# Nanobody variants against the copper chaperone CopZ

The target is the copper chaperone CopZ from Chitinophagaceae.

Target sequence: MELITFKTNINNASALQRVTPLLNATIGSTNWQLDIAGAENTLKVYAPGIVNETQVLDAIHKAGFMAVNIEDFYAIY

Starting nanobody, numbered sequentially along the chain: QLQLVESGGGLVQAGGSMRLSCAASRNVTYWTMGWHRQAPGKQRELVAKISVYGTNYADSVKGRFTISRDNTKNTVYLQMNSLKVEDTAVYYCAASPPFSEPYYWGQGTQVTVSS

Predicted structure:
């Protein structure tokens, strides 16, 4: 099992409602959390096995939003 | 870490054509990808960029250069036609993650246009 974390521009409840059906269909309704209360707008995906980074990115983009694997955003080191 | 590997540079006569390639080591489908160049004694300048919103070109290359991408190969291309001596430079591939300025750079590839 792996945790993949994304920075997103999904930053309010309306945006969350719009993206939720696509994330549920892609990842499974119990396999992700999106935090919009903080400044980070972080999507955590902890589904094992059958979901990859590309599928998550495609789903978010299809919903009209953008995301990046947090390792790529903070890859200063 | 993202790595960018450039290829395709070399020597070409004025009026000729050359195609540069830049392969990314990870998924860059939704990233902004671009080509910059630096001639000796000059500042690095944007040549072309491609994002989900479209393409942009420096005025000096419009109509001659075309940027494109193949997201299944995580590769971006620069097709350079009607080359001029002033196009001589080191060409750098650049990749910018969403929410960021250009962040990753290739090693550069030399393009030399002889008269």
């Amino acid at each position: 099992m792996e945790l993949i974390t994304f920075k997103t521009n999904i930053n309010n409840a309306s945006a969350l409602q719009r993206v939720t059906p696509l994330l549920n269909a892609t990842i499974g309704s119990t396999n992700w959390q999106l935090d919009i209360a903080g400044a980070e707008n972080t999507l955590k995906v902890y589904a094992p096995g059958i979901v990859n980074e590309t599928q998550v990115l495609d789903a978010i983009h299809k919903a009209g939003f953008m995301a990046v694997n947090i390792e790529d955003f903070y890859a200063i080191y | 870490q993202l790595q960018l590997v450039e290829s395709g540079g070399g020597l070409v006569q004025a009026g000729g054509s050359m195609r540069l390639s830049c392969a990314a080591s990870r998924n860059v489908t939704y990233w902004t990808m671009g080509w910059h160049r630096q001639a000796p004694g000059k500042q690095r300048e944007l040549v072309a960029k491609i994002s989900v919103y479209g393409t942009n070109y420096a005025d000096s290359v419009k109509g001659r250069f075309t940027i494109s991408r193949d997201n299944t190969k995580n590769t971006v291309y620069l097709q350079m036609n009607s080359l001029k001596v002033e196009d001589t430079a080191v060409y750098y591939c650049a990749a910018s993650p969403p929410f960021s300025e250009p962040y990753y750079w290739g090693q550069g590839t030399q393009v030399t246009v002889s008269s």

All structures and effects described here come from computation, not from experiment.

## Step 1

What consequence does R26->Y have for the nanobody's binding to the target?

Result: Predicted binding becomes weaker. In CDR1, R26 forms a salt bridge with target D72, whereas the tyrosine variant cannot be placed reliably on the target. Loss of the positive charge is a likely cause. The starting sequence remains the working design.

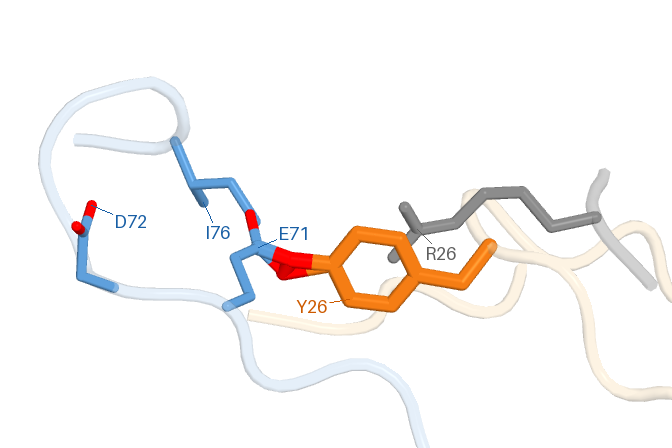
R26->Y beside target E71, D72 and I76, with the old side chain in gray, the new one in orange and target residues in blue. Each close-up shows one of several predicted models, with close polar atoms joined by dashes; the text counts only contacts that most of the models share.

## Step 2

Up, down or flat: where does binding go after P98->F/F99->P/Y103->D?

Result: Down, the prediction says. In CDR3, P98 lies against target M66 and V68, F99 against target K7, T8, N9, M66, A67 and V68, and Y103 against target I76. The variant has no dependable pose and is dropped, with no single change identifiable as the cause.

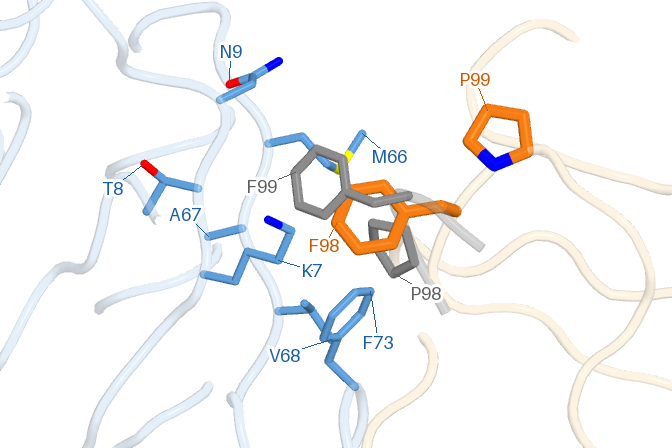
P98->F/F99->P laid onto the working design's pose, near target K7 to N9 and M66 to V68.

## Step 3

Would the R26->S variant bind more weakly than the working design, or more strongly?

Result: More weakly, as modelled. Serine is short and neutral, so it cannot replace the salt bridge to target D72, and no clear binding mode emerges. Two very different uncharged replacements have now lost ground, suggesting that the charge matters. R26 stays.

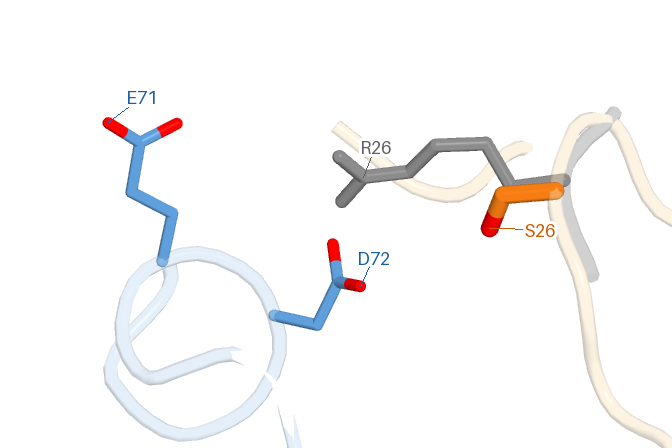
R26->S beside target E71 and D72.

## Step 4

In what direction, if any, would M33->T/P97->T/P98->F move binding?

Result: Downward, by prediction. M33 in CDR1 makes no lasting target contact, P97 in CDR3 grazes target V68 and D72, and P98 rests on target M66 and V68. Removing two rigid prolines may loosen the loop, but the variant's placement is too uncertain to tell. It is set aside.

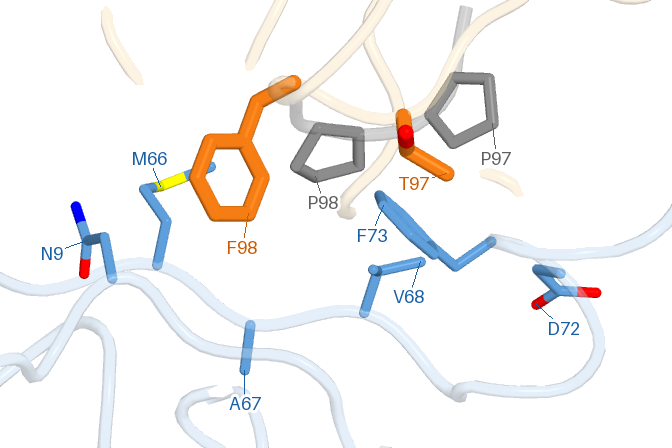
P97->T/P98->F near target M66, V68, D72 and F73.

## Step 5

What does V52->Y/Y103->K/Y104->L do to binding?

Result: Computed binding becomes stronger. In CDR2, V52 only brushes target H61 and M66, while the larger tyrosine packs against that histidine. In CDR3, Y103 gives up target I76, and Y104 gives up target A75 and a hydrogen bond to the target's D72 backbone. Neither replacement makes a steady contact.

Elsewhere, R26 gains packing on target D72, W31 on target V68 and P97 on target F73, so the loops may be settling more closely. The three changes share the credit and all enter the working design.

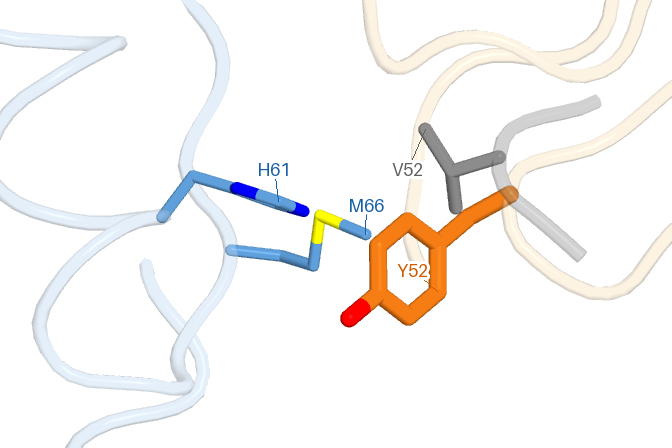
V52->Y beside target H61 and M66.

## Step 6

Is binding up, down or flat after W31->H/Y52->I/K103->Y?

Result: Sharply down in the model. W31 in CDR1 covers target V68 and D72, Y52 meets target H61, and K103 has no steady partner. The smaller, more polar histidine may cover tryptophan's patch poorly, though the changes cannot be separated and the pose is unresolved. None is kept.

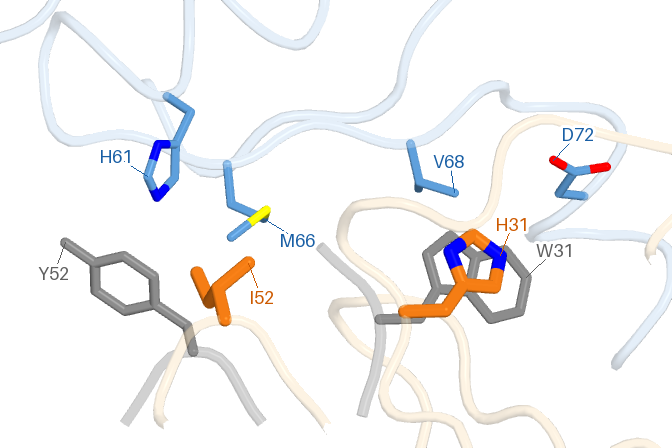
W31->H/Y52->I near target H61, M66, V68 and D72.

## Step 7

Would R26->Y/N27->A/P97->V bind more weakly or more strongly than the working design?

Result: Far more weakly, according to the prediction. R26 now forms salt bridges with target E53 and D72, N27 in CDR1 hydrogen-bonds to target T54, and P97 leans on target F73. The variant lacks both the charge and the amide, and finds no convincing placement. That fits step 1, although any of the three changes may contribute. The working design stands.

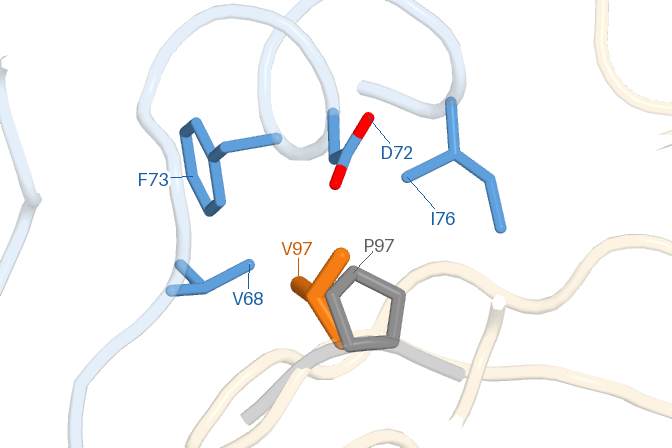
P97->V among target V68, D72, F73 and I76.

## Step 8

Which way, if at all, would F99->P alone move binding?

Result: Steeply downward, as computed. The F99 ring spans two target segments, K7 to N9 and M66 to V68. With proline there, the nanobody cannot be positioned with confidence. Proline probably leaves this broad site underfilled and may also distort CDR3. F99 is retained.

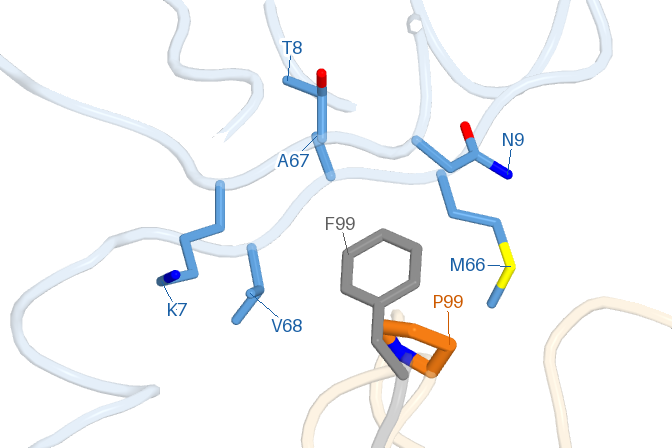
F99->P against target K7 to N9 and M66 to V68.

## Step 9

What consequence does Y52->A/P97->T/S100->R have for binding?

Result: Essentially none; predicted binding is about the same. A52 loses the contact with target H61. P97 and S100 both pack against target F73, whereas T97 only skims target F73, I76 and Y77, and R100 just reaches target Y77. P98 also loses target V68. These thinner contacts do not explain the level outcome, and the changes are not adopted.

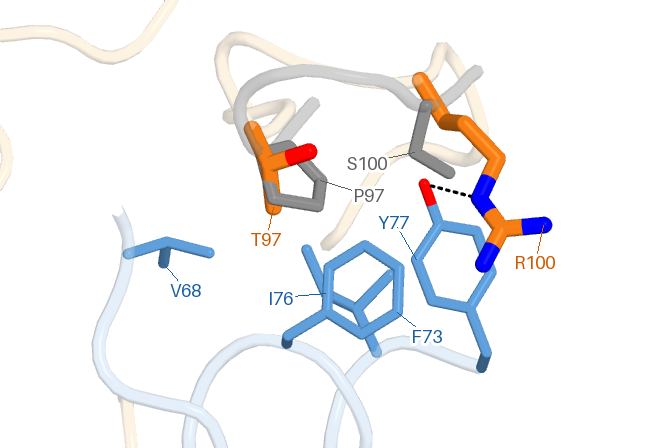
P97->T/S100->R near target V68, F73, I76 and Y77.

## Step 10

Up, down or flat: how does binding respond to P97->Y?

Result: Far down, by computation. The compact P97 sits against F73 in a target helix, and the tyrosine variant yields no trustworthy pose. The large ring may crowd the interface, or the loop may need proline's constraint. P97 stays.

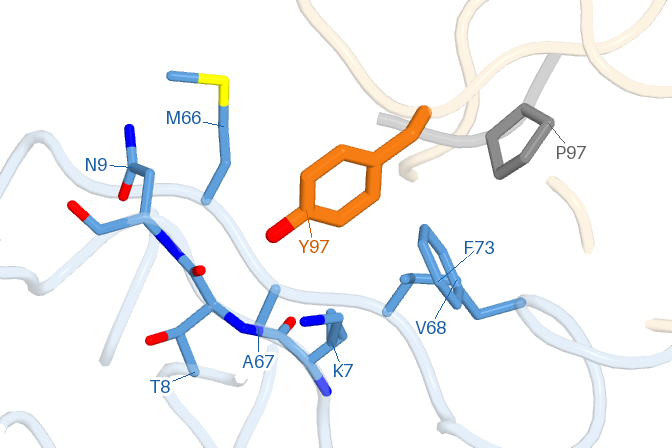
P97->Y with target K7 to N9, M66 to V68 and F73.

## Step 11

Would the Y52->V variant bind more weakly than the working design, or more strongly?

Result: More strongly, as predicted. Position 52 trades tyrosine's contact with target H61 for valine's with target M66, whose nonpolar side chain plausibly suits a small hydrophobic partner. This suggests that the gain in step 5 comes from its CDR3 changes. V52 is carried forward.

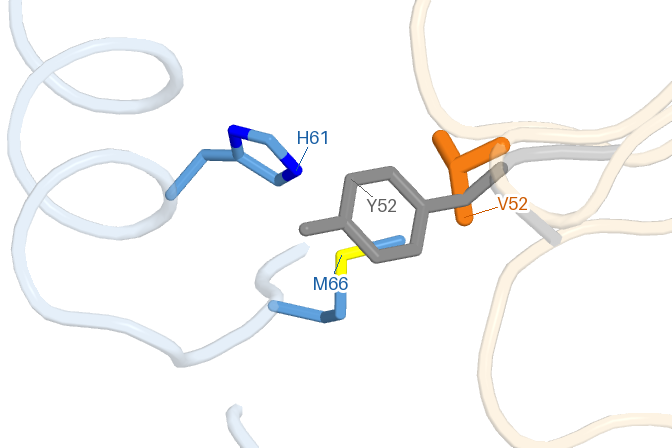
Y52->V beside target H61 and M66.

## Step 12

In what direction, if any, would Y30->S/F99->L/L104->I shift binding?

Result: Far downward in the prediction. Y30 in CDR1 lies across target L57, D58, H61 and M66 and hydrogen-bonds to that aspartate. F99 fills its broad site, while L104 hardly reaches target I76. Losing two aromatic rings probably explains why the variant has no settled pose, but neither loss is isolated. It is discarded.

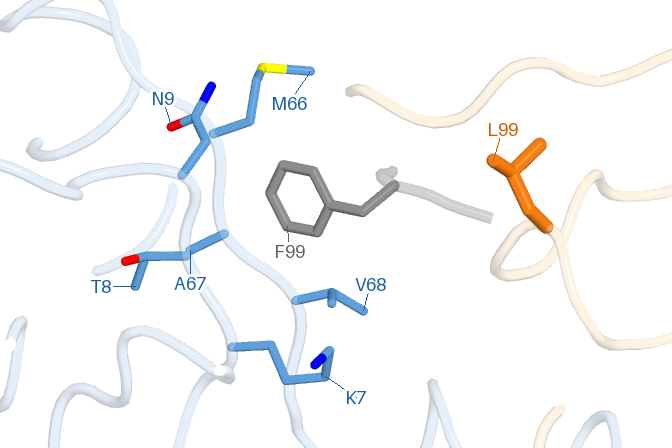
F99->L laid onto the working design's pose, with target K7 to N9 and M66 to V68.

## Step 13

What effect does P102->L have on binding?

Result: Modelled binding becomes stronger. P102 in CDR3 contacts only target Y77, while leucine keeps that contact and adds target I76. Its longer nonpolar side chain seems well matched to this hydrophobic end of the target chain. L102 joins the working design.

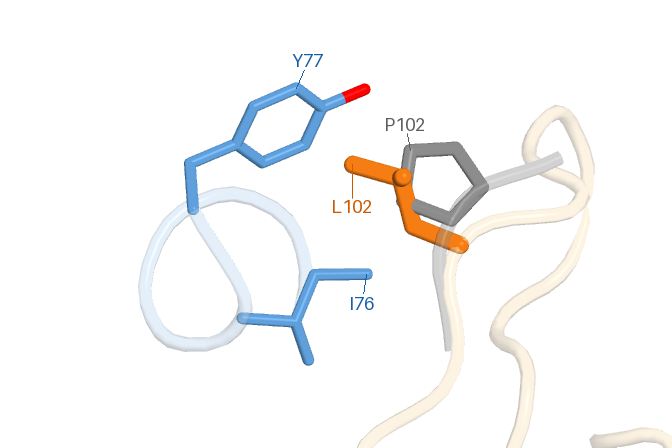
P102->L beside target I76 and Y77.

## Step 14

Does binding go up, go down or stay flat after W31->Y/F99->L/S100->R?

Result: Down by a large predicted margin. Y31 adds a hydrogen bond to target D72 but loses target I76, and L99 loses target K7 and A67. R100 keeps the packing on target F73 and hydrogen-bonds to the target backbone at D72, F73 and A75.

Nanobody Q1, L2 and R26 gain hydrogen bonds too, but R26 loses target E53, Y30 loses target M66 and P97 loses target F73. The new polar contacts apparently cannot repay the lost packing and salt bridge. None of the changes is kept.

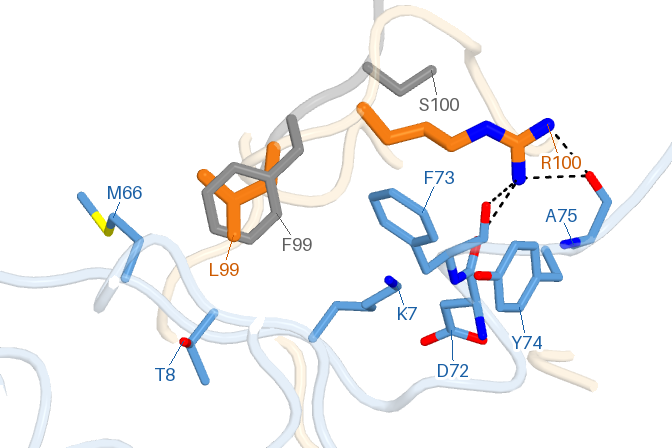
F99->L/S100->R near target K7, T8, M66 and D72 to A75.

## Step 15

Would P97->T alone bind more weakly or more strongly than the working design?

Result: More weakly, in the model. P97 rests on target F73 and I76, while threonine rests on target V68 and F73. S100 loses target F73, although Q1 gains packing on target A75 and L2 a backbone hydrogen bond to target D72. Proline may hold the loop better against the helix. The same change is part of a level outcome in step 9, so its cost may depend on the surrounding sequence. P97 remains.

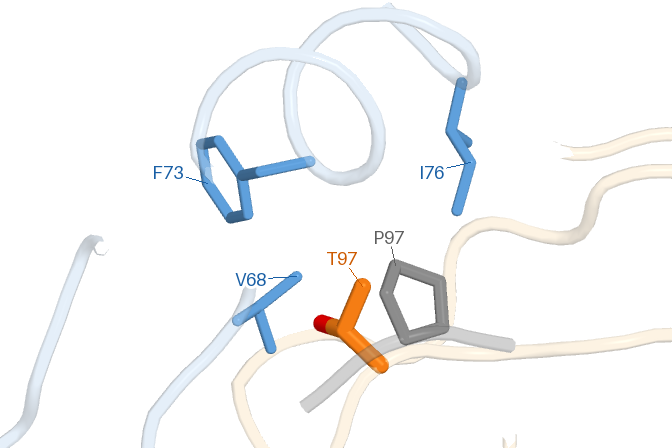
P97->T among target V68, F73 and I76.

## Step 16

Which way, if at all, would L104->Y move binding?

Result: Sharply downward, as predicted. L104 only grazes target I76, whereas tyrosine regains target A75 and the hydrogen bond to the target's D72 backbone. However, W31 and P97 both lose target I76. The bulkier ring may make its own contacts at their expense, which points to Y104->L as a contributor in step 5. L104 stays.

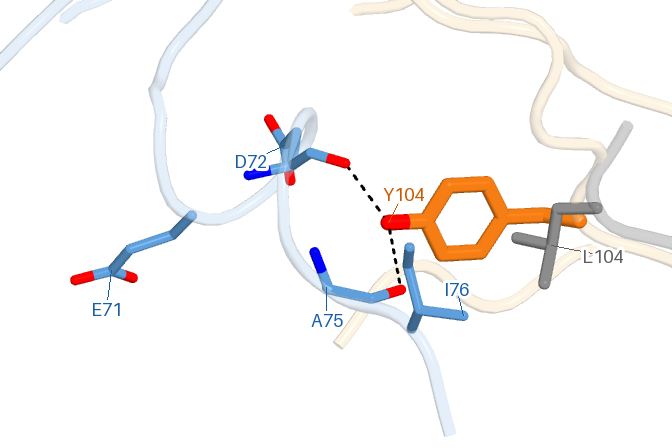
L104->Y near target E71, D72, A75 and I76.

## What does this target want from a binder?

The best design overall is the one from step 13. It differs from the start by P102->L/Y103->K/Y104->L and is predicted to bind far better, with a confidently modelled interface.

Final sequence: QLQLVESGGGLVQAGGSMRLSCAASRNVTYWTMGWHRQAPGKQRELVAKISVYGTNYADSVKGRFTISRDNTKNTVYLQMNSLKVEDTAVYYCAASPPFSELKLWGQGTQVTVSS

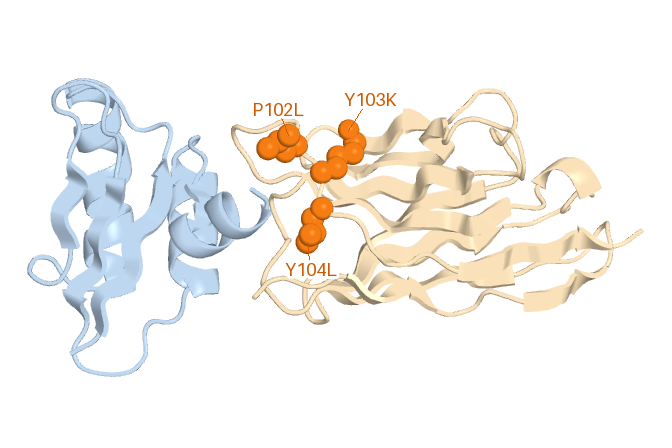
The whole final complex, with the target in pale blue, the nanobody in pale orange and the side chains that differ from the start as orange spheres.

The predictions favor an interface built on aromatic packing. Nanobody F99 spans target K7 to N9 and M66 to V68, with P98 alongside. Y30 covers the target helix around D58 and H61, and W31 reaches target V68, D72 and I76. Polar support comes from a positive R26 facing target E53 and D72, and from N27 bonding to target T54. The case for N27, Y30, W31 and P98 rests on contacts and combined changes only.

Near target F73, I76 and Y77, the predictions favor nonpolar, nonaromatic side chains on the nanobody: proline at 97 and leucine at 102 and 104. Valine is preferred to tyrosine at 52, beside target M66, while K103 is never tested alone. They disfavor neutralizing R26, putting proline at 99 or tyrosine at 97 or 104, and gaining hydrogen bonds at the cost of packing on target I76.